Scientist: Which surface does this nanobody cover on its target, a metallophosphoesterase from Rhizobiaceae?
The target is: MREEHVFAIGDVHGRADLLGPLLATIEDRAAEMEVDFSVVFLGDIIDHGPCSKVALDLVEETLVRTPGSKLILGNHDWFPLRILHELTGSDQDLALDYWISEIGGWATLLSYDFDPETFSVRDLERHFPTSHLDIFRTAANYVELPRHILVHAGLAPDVPLAQQTSRDLMWIREPFLSTPFDFGKVVVHGHSVTRSLRCEIATHRTGIDTGAYETNKLSAIHIKPDGSAAFLQTNSMITCIVEEVDPVYI
The starting binder is: QVQLVESGGGLVQPGGSLRLSCAASGFTPGLSLNGWYRQAPGKQRELVARFRRGRRPIYADSVKGRFTISGDNAKNTVYLQMNSLKPEDTAVYYCNAILFDLPDLGNYEDYWGQGTQVTVSS

The predicted pose of the binder on its target:
């Protein structure tokens, strides 16, 4: 059994129409190679795109069906948990309004057939599926592989992995993006959209958020046991096609 | 940095109308125009109307059906249409904006305009 084949998937943002074909291609690829595999979702499953509910259904199914698979919590995935469990009183109402009105939560609520115009903290508490909240509640902060660290946003330079804060793990951009600190492993991350619309390889990091929500390009990295990697990317015009593509070195 | 400028206040007879506007300058990501509050002499500042982009506005009970809040995101401006004005609407009206620290949504700052006087008297 070779659990060393790992496919990490970048920010989904409600694009279940891209995630479904990508997952199917990953399964076909692993079957064709006759290897065992796992899937690691780098987070930001919800918000912006139209099908957040279905995207979470696909994640839940993968976590059950494909042993060793993980969800890493993205900063967008954290909002329902933050509102319900970390805030109280009027702060909950203000944060909910901001999530819905300003940062893409409107589309998430629509995907569940909720009414974003009137949706309340009480509605979130009573009606948001417990199974989907549980996926977020039990999500990992990172996944460590022999030669890679998988994380939503990145790592603070010169901070040991075990001492990284949830804030940095979910939100960091600089100085992580521009500082080639040697963490001892290559950091694979989402959160910051690549400028090339391809996965981007730097000395210390590999960025795989190719902006699926706006570009129709959802990317995965296939990390092989020998430490080499291949890249898959959706190309969606009329039908969604998944292709092996080259990264860009930066 | 962020400044909120109210306009449109004045003296009006009972039953009259006024339209307040609030424009934000020095816009910063994370800033949200929240709405209008008012303060009458000797009273605490109270909510009049909250603007929520795309969502149903919230109104104080005393103004429902008479006041309408709206926004123009392109101009970073929020408006308060005040109809059927009553003497008890006399107050200084303040525009409010909220700046969220996105990594910590419970930590936000209030910004207030200088206020605009509305006086309703016969």
């Amino acid at each position: 059994m070779r659990e060393e084949h790992v496919f990490a998937i970048g920010d989904v943002h409600g694009r279940a129409d891209l995630l479904g074909p990508l997952l199917a291609t990953i399964e076909d690829r692993a079957a064709e190679m006759e290897v065992d595999f796992s899937v690691v979702f780098l987070g930001d499953i919800i918000d912006h795109g139209p099908c957040s509910k279905v995207a979470l259904d696909l994640v839940e199914e993968t976590l059950v069906r494909t042993p060793g698979s993980k969800l890493i919590l993205g900063n967008h995935d954290w909002f329902p948990l933050r509102i319900l469990h970390e805030l109280t009183g009027s702060d909950q109402d203000l944060a909910l309004d901001y999530w819905i009105s300003e940062i893409g939560g409107w589309a998430t609520l629509l995907s569940y057939d909720f009414d974003p115009e009137t949706f309340s903290v009480r509605d979130l508490e009573r009606h948001f599926p417990t199974s989907h909240l549980d996926i977020f509640r039990t999500a990992a902060n990172y996944v460590e592989l022999p030669r890679h660290i998988l994380v939503h946003a990145g790592l603070a330079p010169d901070v040991p992995l075990a001492q990284q804060t949830s804030r940095d793990l979910m939100w960091i951009r600089e100085p992580f993006l521009s500082t080639p600190f040697d963490f001892g492993k290559v950091v694979v991350h989402g959160h910051s959209v690549t400028r090339s619309l391809r996965c981007e390889i730097a000395t210390h990091r590999t960025g795989i958020d190719t902006g699926a929500y706006e570009t129709n390009k959802l990317s995965a990295i296939h990390i092989k046991p020998d430490g080499s990697a291949a890249f898959l990317q959706t190309n969606s015009m009329i039908t969604c096609i998944v292709e092996e593509v080259d990264p860009v070195y930066i | 940095q962020v400044q909120l400028v109210e306009s449109g206040g004045g003296l009006v007879q009972p039953g009259g109308s006024l339209r307040l506007s609030c424009a934000a300058s020095g816009f910063t990501p994370g800033l949200s125009l929240n709405g209008w509050y008012r303060q009458a002499p000797g009273k605490q500042r109270e909510l009049v109307a909250r603007f929520r982009r795309g969502r149903r506005p919230i109104y104080a009970d005393s103004v429902k059906g008479r006041f309408t809040i709206s926004g123009d995101n392109a101009k970073n401006t929020v408006y308060l249409q005040m109809n059927s004005l009553k003497p008890e609407d006399t107050a200084v009206y303040y525009c409010n904006a909220i700046l969220f620290d996105l990594p910590d949504l419970g930590n936000y700052e209030d910004y207030w305009g200088q206020g605009t006087q509305v006086t309703v008297s016969s």

Colleague: A mostly helical patch, where the target's L94 and Y98 lie near acidic D97 and E102, beside a loop carrying E117. Numbering is sequential along each chain, not an antibody scheme. Every structure and outcome here is computed, with no laboratory measurement behind it.

Scientist: The first trial is R53->K in the binder's CDR2, where arginine hydrogen-bonds to the target's S101 and forms a salt bridge with E102. Is predicted binding stronger or weaker?

Colleague: Neither; it seems equivalent, so the starting sequence remains the working design. Lysine, also long and positive, keeps the bridge and a backbone hydrogen bond.

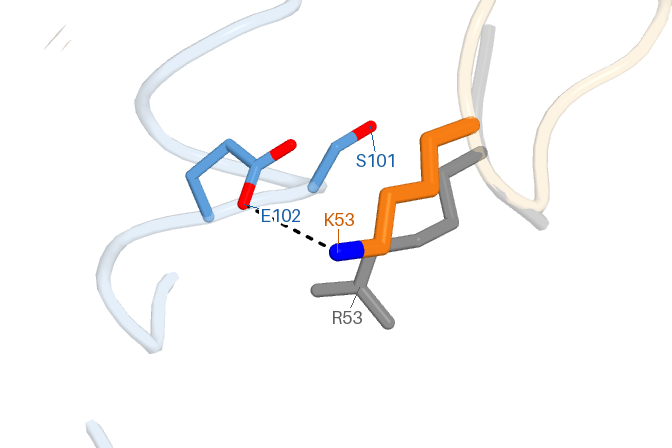
R53->K beside the target's S101 and E102, with the old side chain gray, the new one orange and target residues blue. Dashes in these pictures mark polar contacts in a single prediction; some don't hold up in repeat predictions, and the text doesn't count them.

Scientist: Next come R50->I and G54->Y in CDR2. R50 pairs with the target's D97, while G54 only grazes its W106 and E117. What is the predicted effect?

Colleague: A large improvement, and both enter the working design. I50 makes no lasting contact, but Y54 rests against the target's W106 and forms a backbone hydrogen bond with E117. That aromatic packing plausibly helps, though neither mutation is tested alone.

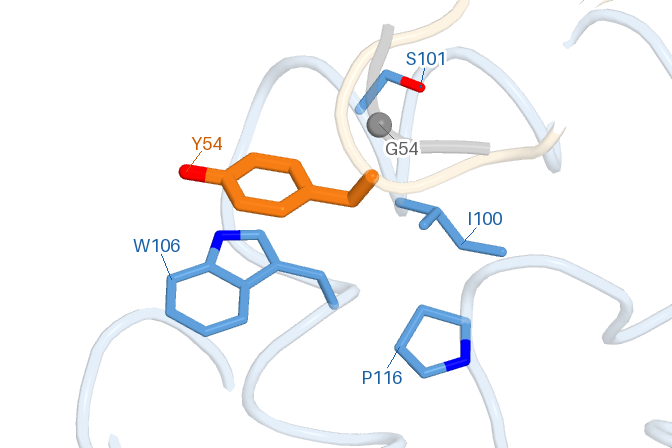
G54->Y with the target's I100, S101, W106 and P116.

Scientist: In CDR3, the binder's I98 brushes the target's L94. Is I98->L predicted to help or hinder?

Colleague: Neither, really, so isoleucine stays. Leucine is similarly hydrophobic and makes equally faint contact.

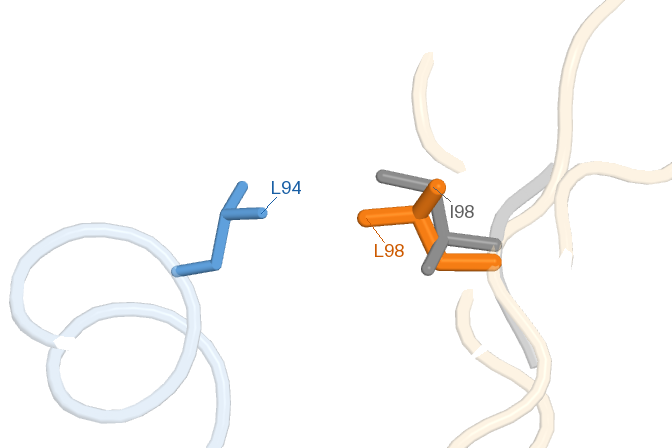
I98->L near the target's L94.

Scientist: Take R53->L with D104->E. R53 holds the target's S101 and E102, and D104 in CDR3 has a salt bridge and backbone hydrogen bond to the target's R82. Stronger or weaker?

Colleague: Weaker, the prediction suggests, and both are dropped. L53 still contacts S101 but cannot pair with E102. E104 keeps its bridge but loses the backbone bond. Either loss could matter.

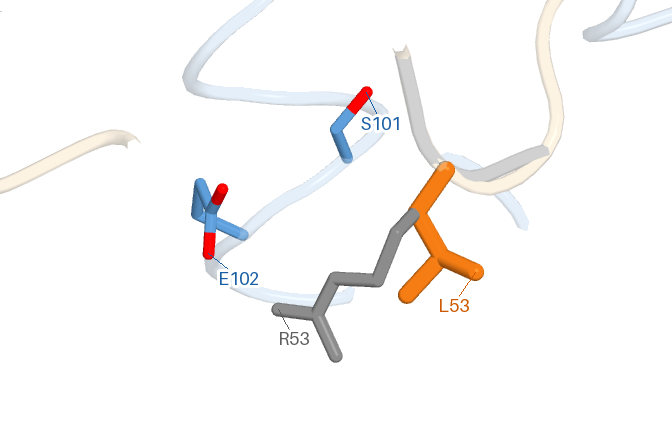
R53->L beside the target's S101 and E102.

Scientist: What is expected of R52->S with G106->D? The binder's R52 pairs with the target's D97, and its G106 skims the target's R82, L87 and D91.

Colleague: A steep decline, so neither is kept. S52 offers D97 only a hydrogen bond. D106 pairs with R82 but sits near the target's E86, another negative charge. The binder shifts, losing S32's contact with the target's E102. Weaker charge pairing and repulsion may both contribute.

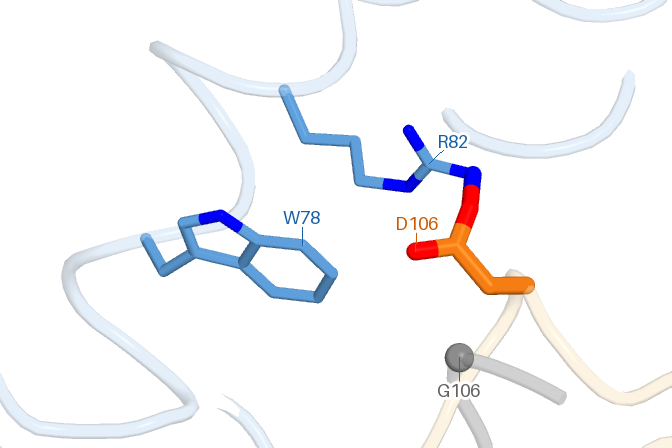
G106->D near the target's W78 and R82, with the old binder laid onto the new pose.

Scientist: And your verdict on P103->G? This CDR3 proline lies against the target's W78, R167 and W171.

Colleague: A predicted help, and it joins the working design. Glycine hardly reaches W78 and R167, and the binder's R56 loses its backbone bond to the target's E117, but the binder's F100 gains contact with the target's A95. Removing proline's rigid ring may let the loop settle better.

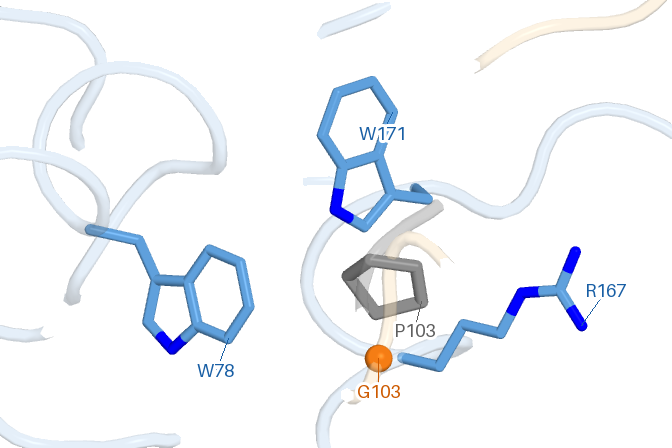
P103->G with the target's W78, R167 and W171.

Scientist: Would R56->I with P57->N make a stronger or weaker candidate? In CDR2, R56 has a salt bridge with the target's E117, and P57 has no stable contact.

Colleague: It is predicted to be equivalent, so nothing changes. I56 leans on E117, and N57 stays unengaged. The bridge looks dispensable.

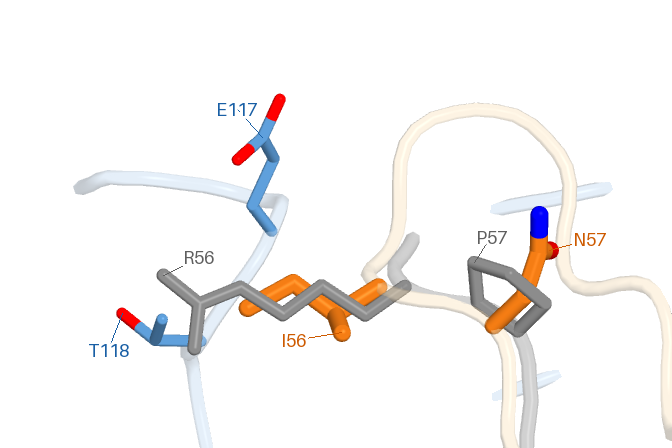
R56->I and P57->N near the target's E117 and T118.

Scientist: Now R53->T with Y54->V. R53 contacts the target's S101, and Y54 its W106 and E117. What is the modelled consequence?

Colleague: A large decline, and both are discarded. T53 hydrogen-bonds to the target's E102, while V54 meets its I100, S101 and W106, but their backbone bonds to S101 and E117 disappear. Short, branched side chains may suit this turn poorly, though I cannot separate their effects.

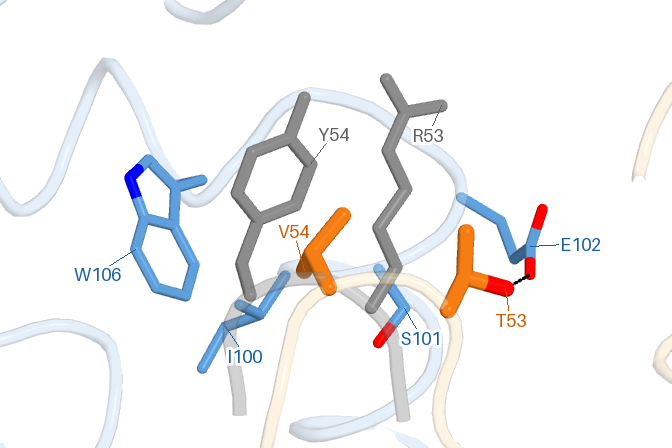
Y54->V and R53->T with the target's I100, S101, E102 and W106.

Scientist: Does R53->Y with G103->W help or hinder? R53 sits on the target's S101, and G103 is only just within reach of its W78 and R167.

Colleague: Neither, by prediction, so the working design stands. Y53 preserves the S101 contacts. W103 lies on the target's S166 and R167 and bonds to R82 through its backbone, while the binder's L105 loses the target's W78. Gains and losses may cancel, and position 53 apparently can manage without charge.

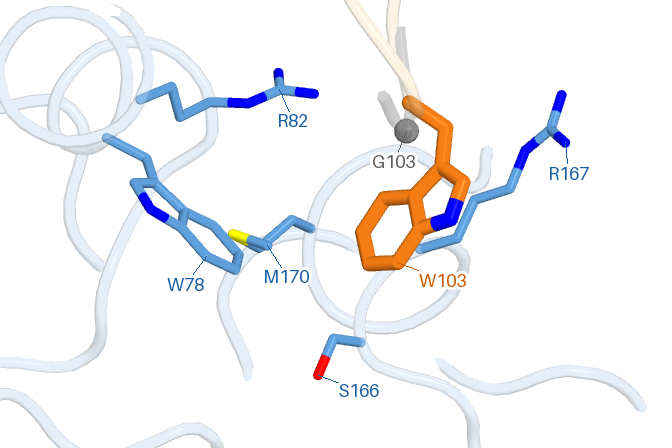
G103->W with the target's W78, R82, S166, R167 and M170.

Scientist: Consider S32->M with D110->N. S32 in CDR1 hydrogen-bonds to the target's E102, and D110 in CDR3 has no consistent contact. Stronger or weaker?

Colleague: Predicted stronger, and both are carried forward. M32 spreads across the target's L94, D97, Y98 and E102, and the binder's R56 regains its backbone bond to E117. Methionine's flexible, nonpolar chain probably covers this helix better, although N110, still making no contact, could contribute by removing a negative charge.

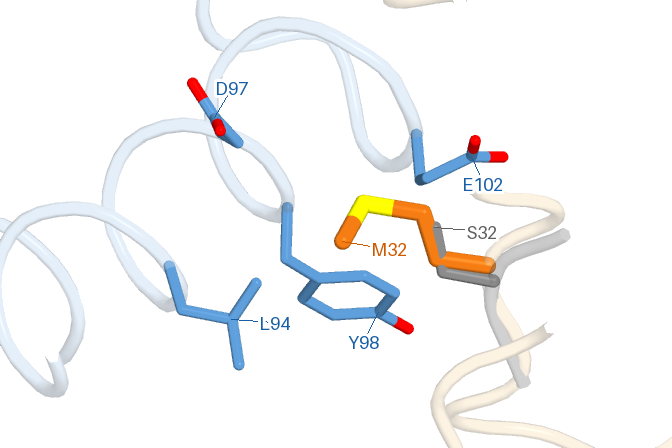
S32->M with the target's L94, D97, Y98 and E102.

Scientist: What follows from L33->F with F100->Y? The binder's L33 has no regular contact, while its F100 nestles against the target's L94, A95 and Y98.

Colleague: A severe predicted decline, so both are dropped. No reliable binding arrangement emerges, leaving no contacts to interpret. A hydroxyl might fit badly in that hydrophobic patch, or F33 might disturb CDR1.

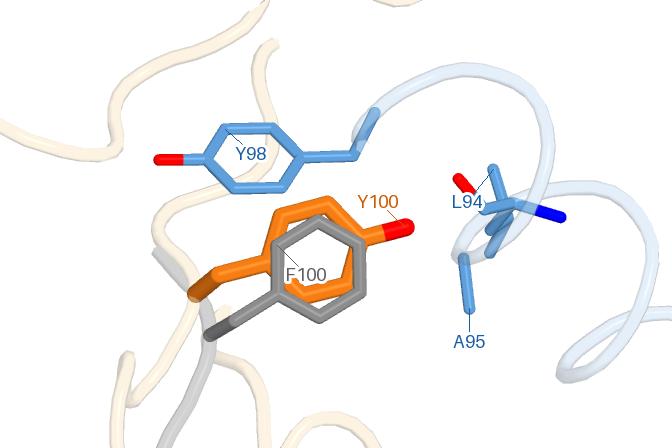
F100->Y with the target's L94, A95 and Y98.

Scientist: Your verdict on R56->Q? The arginine holds the target's E117 by a salt bridge and a backbone hydrogen bond.

Colleague: Neither help nor hindrance is predicted, and arginine stays. Glutamine keeps the backbone bond and rests on E117, again suggesting the charge is optional.

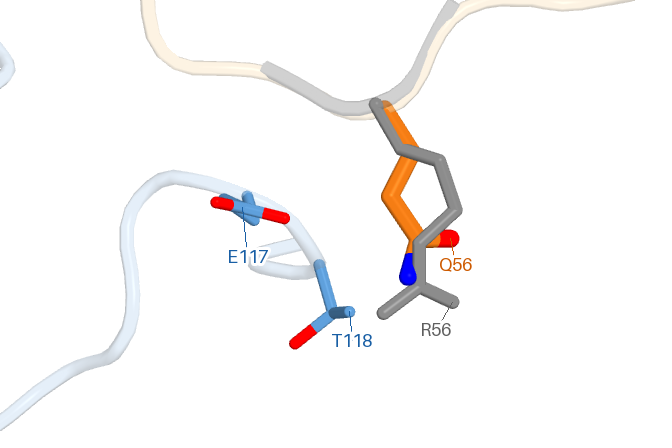
R56->Q beside the target's E117 and T118.

Scientist: Is M32->G with Y54->S stronger or weaker? M32 covers the target's L94, D97, Y98 and E102, and Y54 contacts its W106 and E117.

Colleague: Much weaker, the prediction says, and neither is retained. G32 scarcely meets Y98 and E102. S54 still touches W106 but bonds to the target's S101 instead of E117. New polar contacts apparently cannot make up for shrinking both side chains.

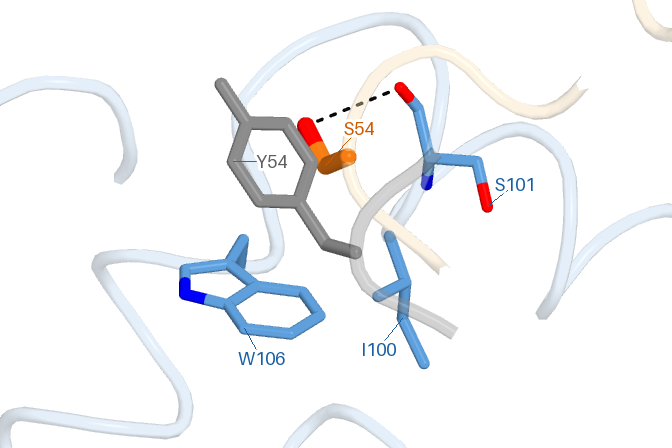
Y54->S with the target's I100, S101 and W106.

Scientist: And R53->S with F100->R? The binder's R53 engages the target's S101 and E102, and its F100 the target's L94, A95 and Y98.

Colleague: A large predicted decline, so both are set aside. The binder cannot be placed with confidence. Putting a charge against a hydrophobic patch is a plausible cause, but shortening residue 53 may also cost something.

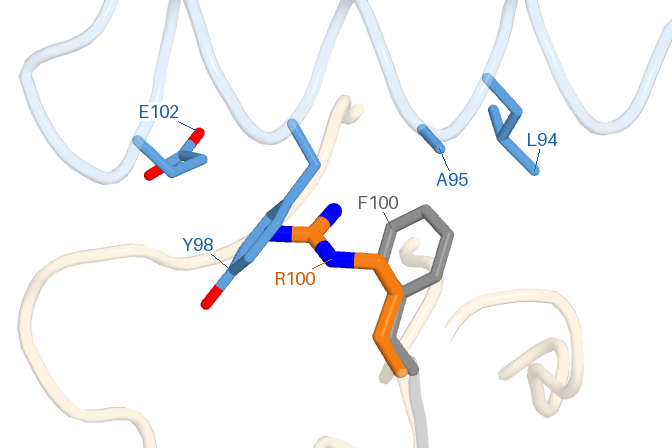
F100->R with the target's L94, A95, Y98 and E102, the variant laid onto the earlier design's pose.

Scientist: Would G30->I with G103->I help or hinder? G30 in CDR1 has a backbone hydrogen bond to the target's Y98, and G103 lightly touches its W78 and R167.

Colleague: A predicted hindrance, so both glycines stay. I30 loses that bond, while I103 contacts R167 and bonds to the target's R82. Since tryptophan was tolerated at 103 in another pairing, I suspect position 30, without proof.

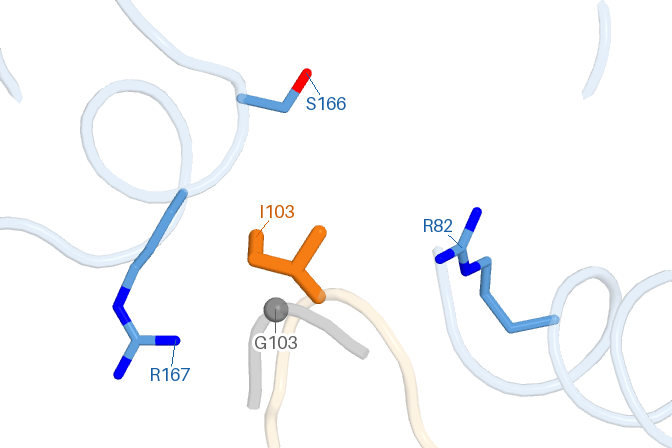
G103->I with the target's R82, S166 and R167.

Scientist: Take R53->K with L105->F. R53 contacts the target's S101 and E102, and L105 in CDR3 sits among its W78, F79 and A95. Stronger or weaker?

Colleague: About equal in prediction, so neither is adopted. K53 preserves arginine's contacts. F105 keeps W78 and F79 and trades A95 for the target's Y98 and W171, while the binder's L102 loses Y98. The hydrophobic packing seems merely redistributed.

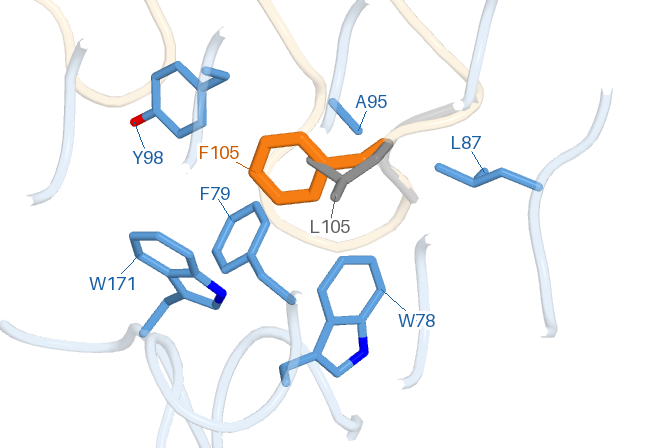
L105->F with the target's W78, F79, L87, A95, Y98 and W171.

Scientist: What about M32->L with L105->Y? M32 lies along the target's helix from L94 to E102, and L105 against its W78, F79 and A95.

Colleague: A sharp predicted decline, with no dependable placement, and neither is kept. Phenylalanine was tolerated at 105, so tyrosine's hydroxyl is suspect, but branched leucine may also fit worse than methionine at 32.

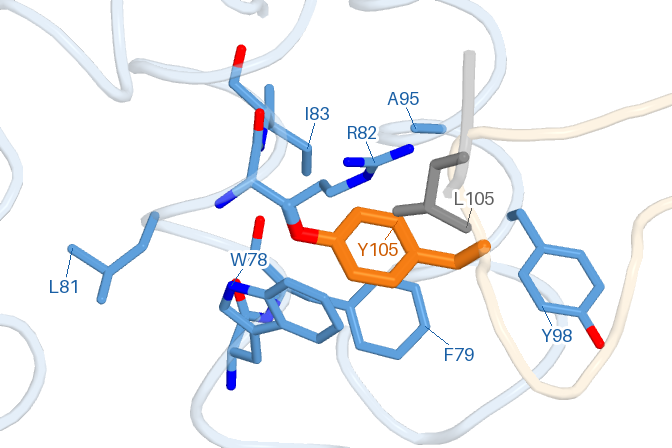
L105->Y with the target's W78, F79, L81, R82, I83, A95 and Y98.

Scientist: Which design is best overall?

Colleague: The one carrying S32->M, R50->I, G54->Y, P103->G and D110->N. It is predicted to bind far better than the start, with a confidently modelled interface.
Its sequence is: QVQLVESGGGLVQPGGSLRLSCAASGFTPGLMLNGWYRQAPGKQRELVAIFRRYRRPIYADSVKGRFTISGDNAKNTVYLQMNSLKPEDTAVYYCNAILFDLGDLGNYENYWGQGTQVTVSS

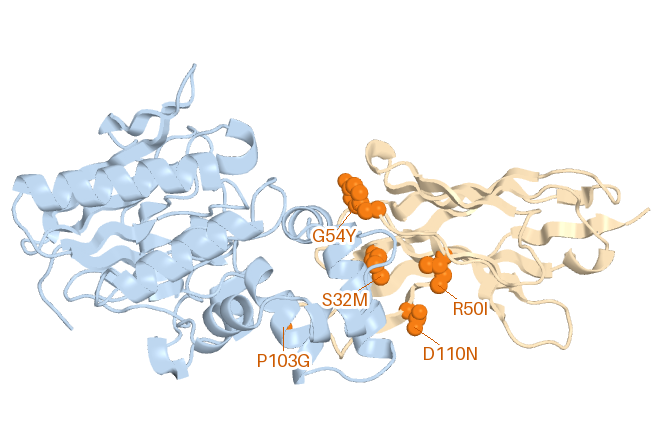
The whole final complex, with the target pale blue, the binder pale orange and side chains that differ from the start as orange spheres.

Scientist: So what does this target want from a binder?

Colleague: The predictions favor hydrophobic side chains at binder positions 100, 102 and 105, covering the target's W78, F79, L94, A95, Y98 and W171. They favor methionine at binder position 32 along the helix, and tyrosine at 54 against the target's W106. The binder's R52 and R55 pair with the target's D97, while position 53 accepts arginine, lysine or, in one pairing, tyrosine, and 56 needs no charge. Glycine is preferred to proline at 103, and G30 seems worth keeping.

The warnings come from paired mutations and are less certain. The predictions argue against polar or charged groups at binder positions 100 and 105, small side chains at 32 and 52 through 54, and an acid at 106 near the target's E86.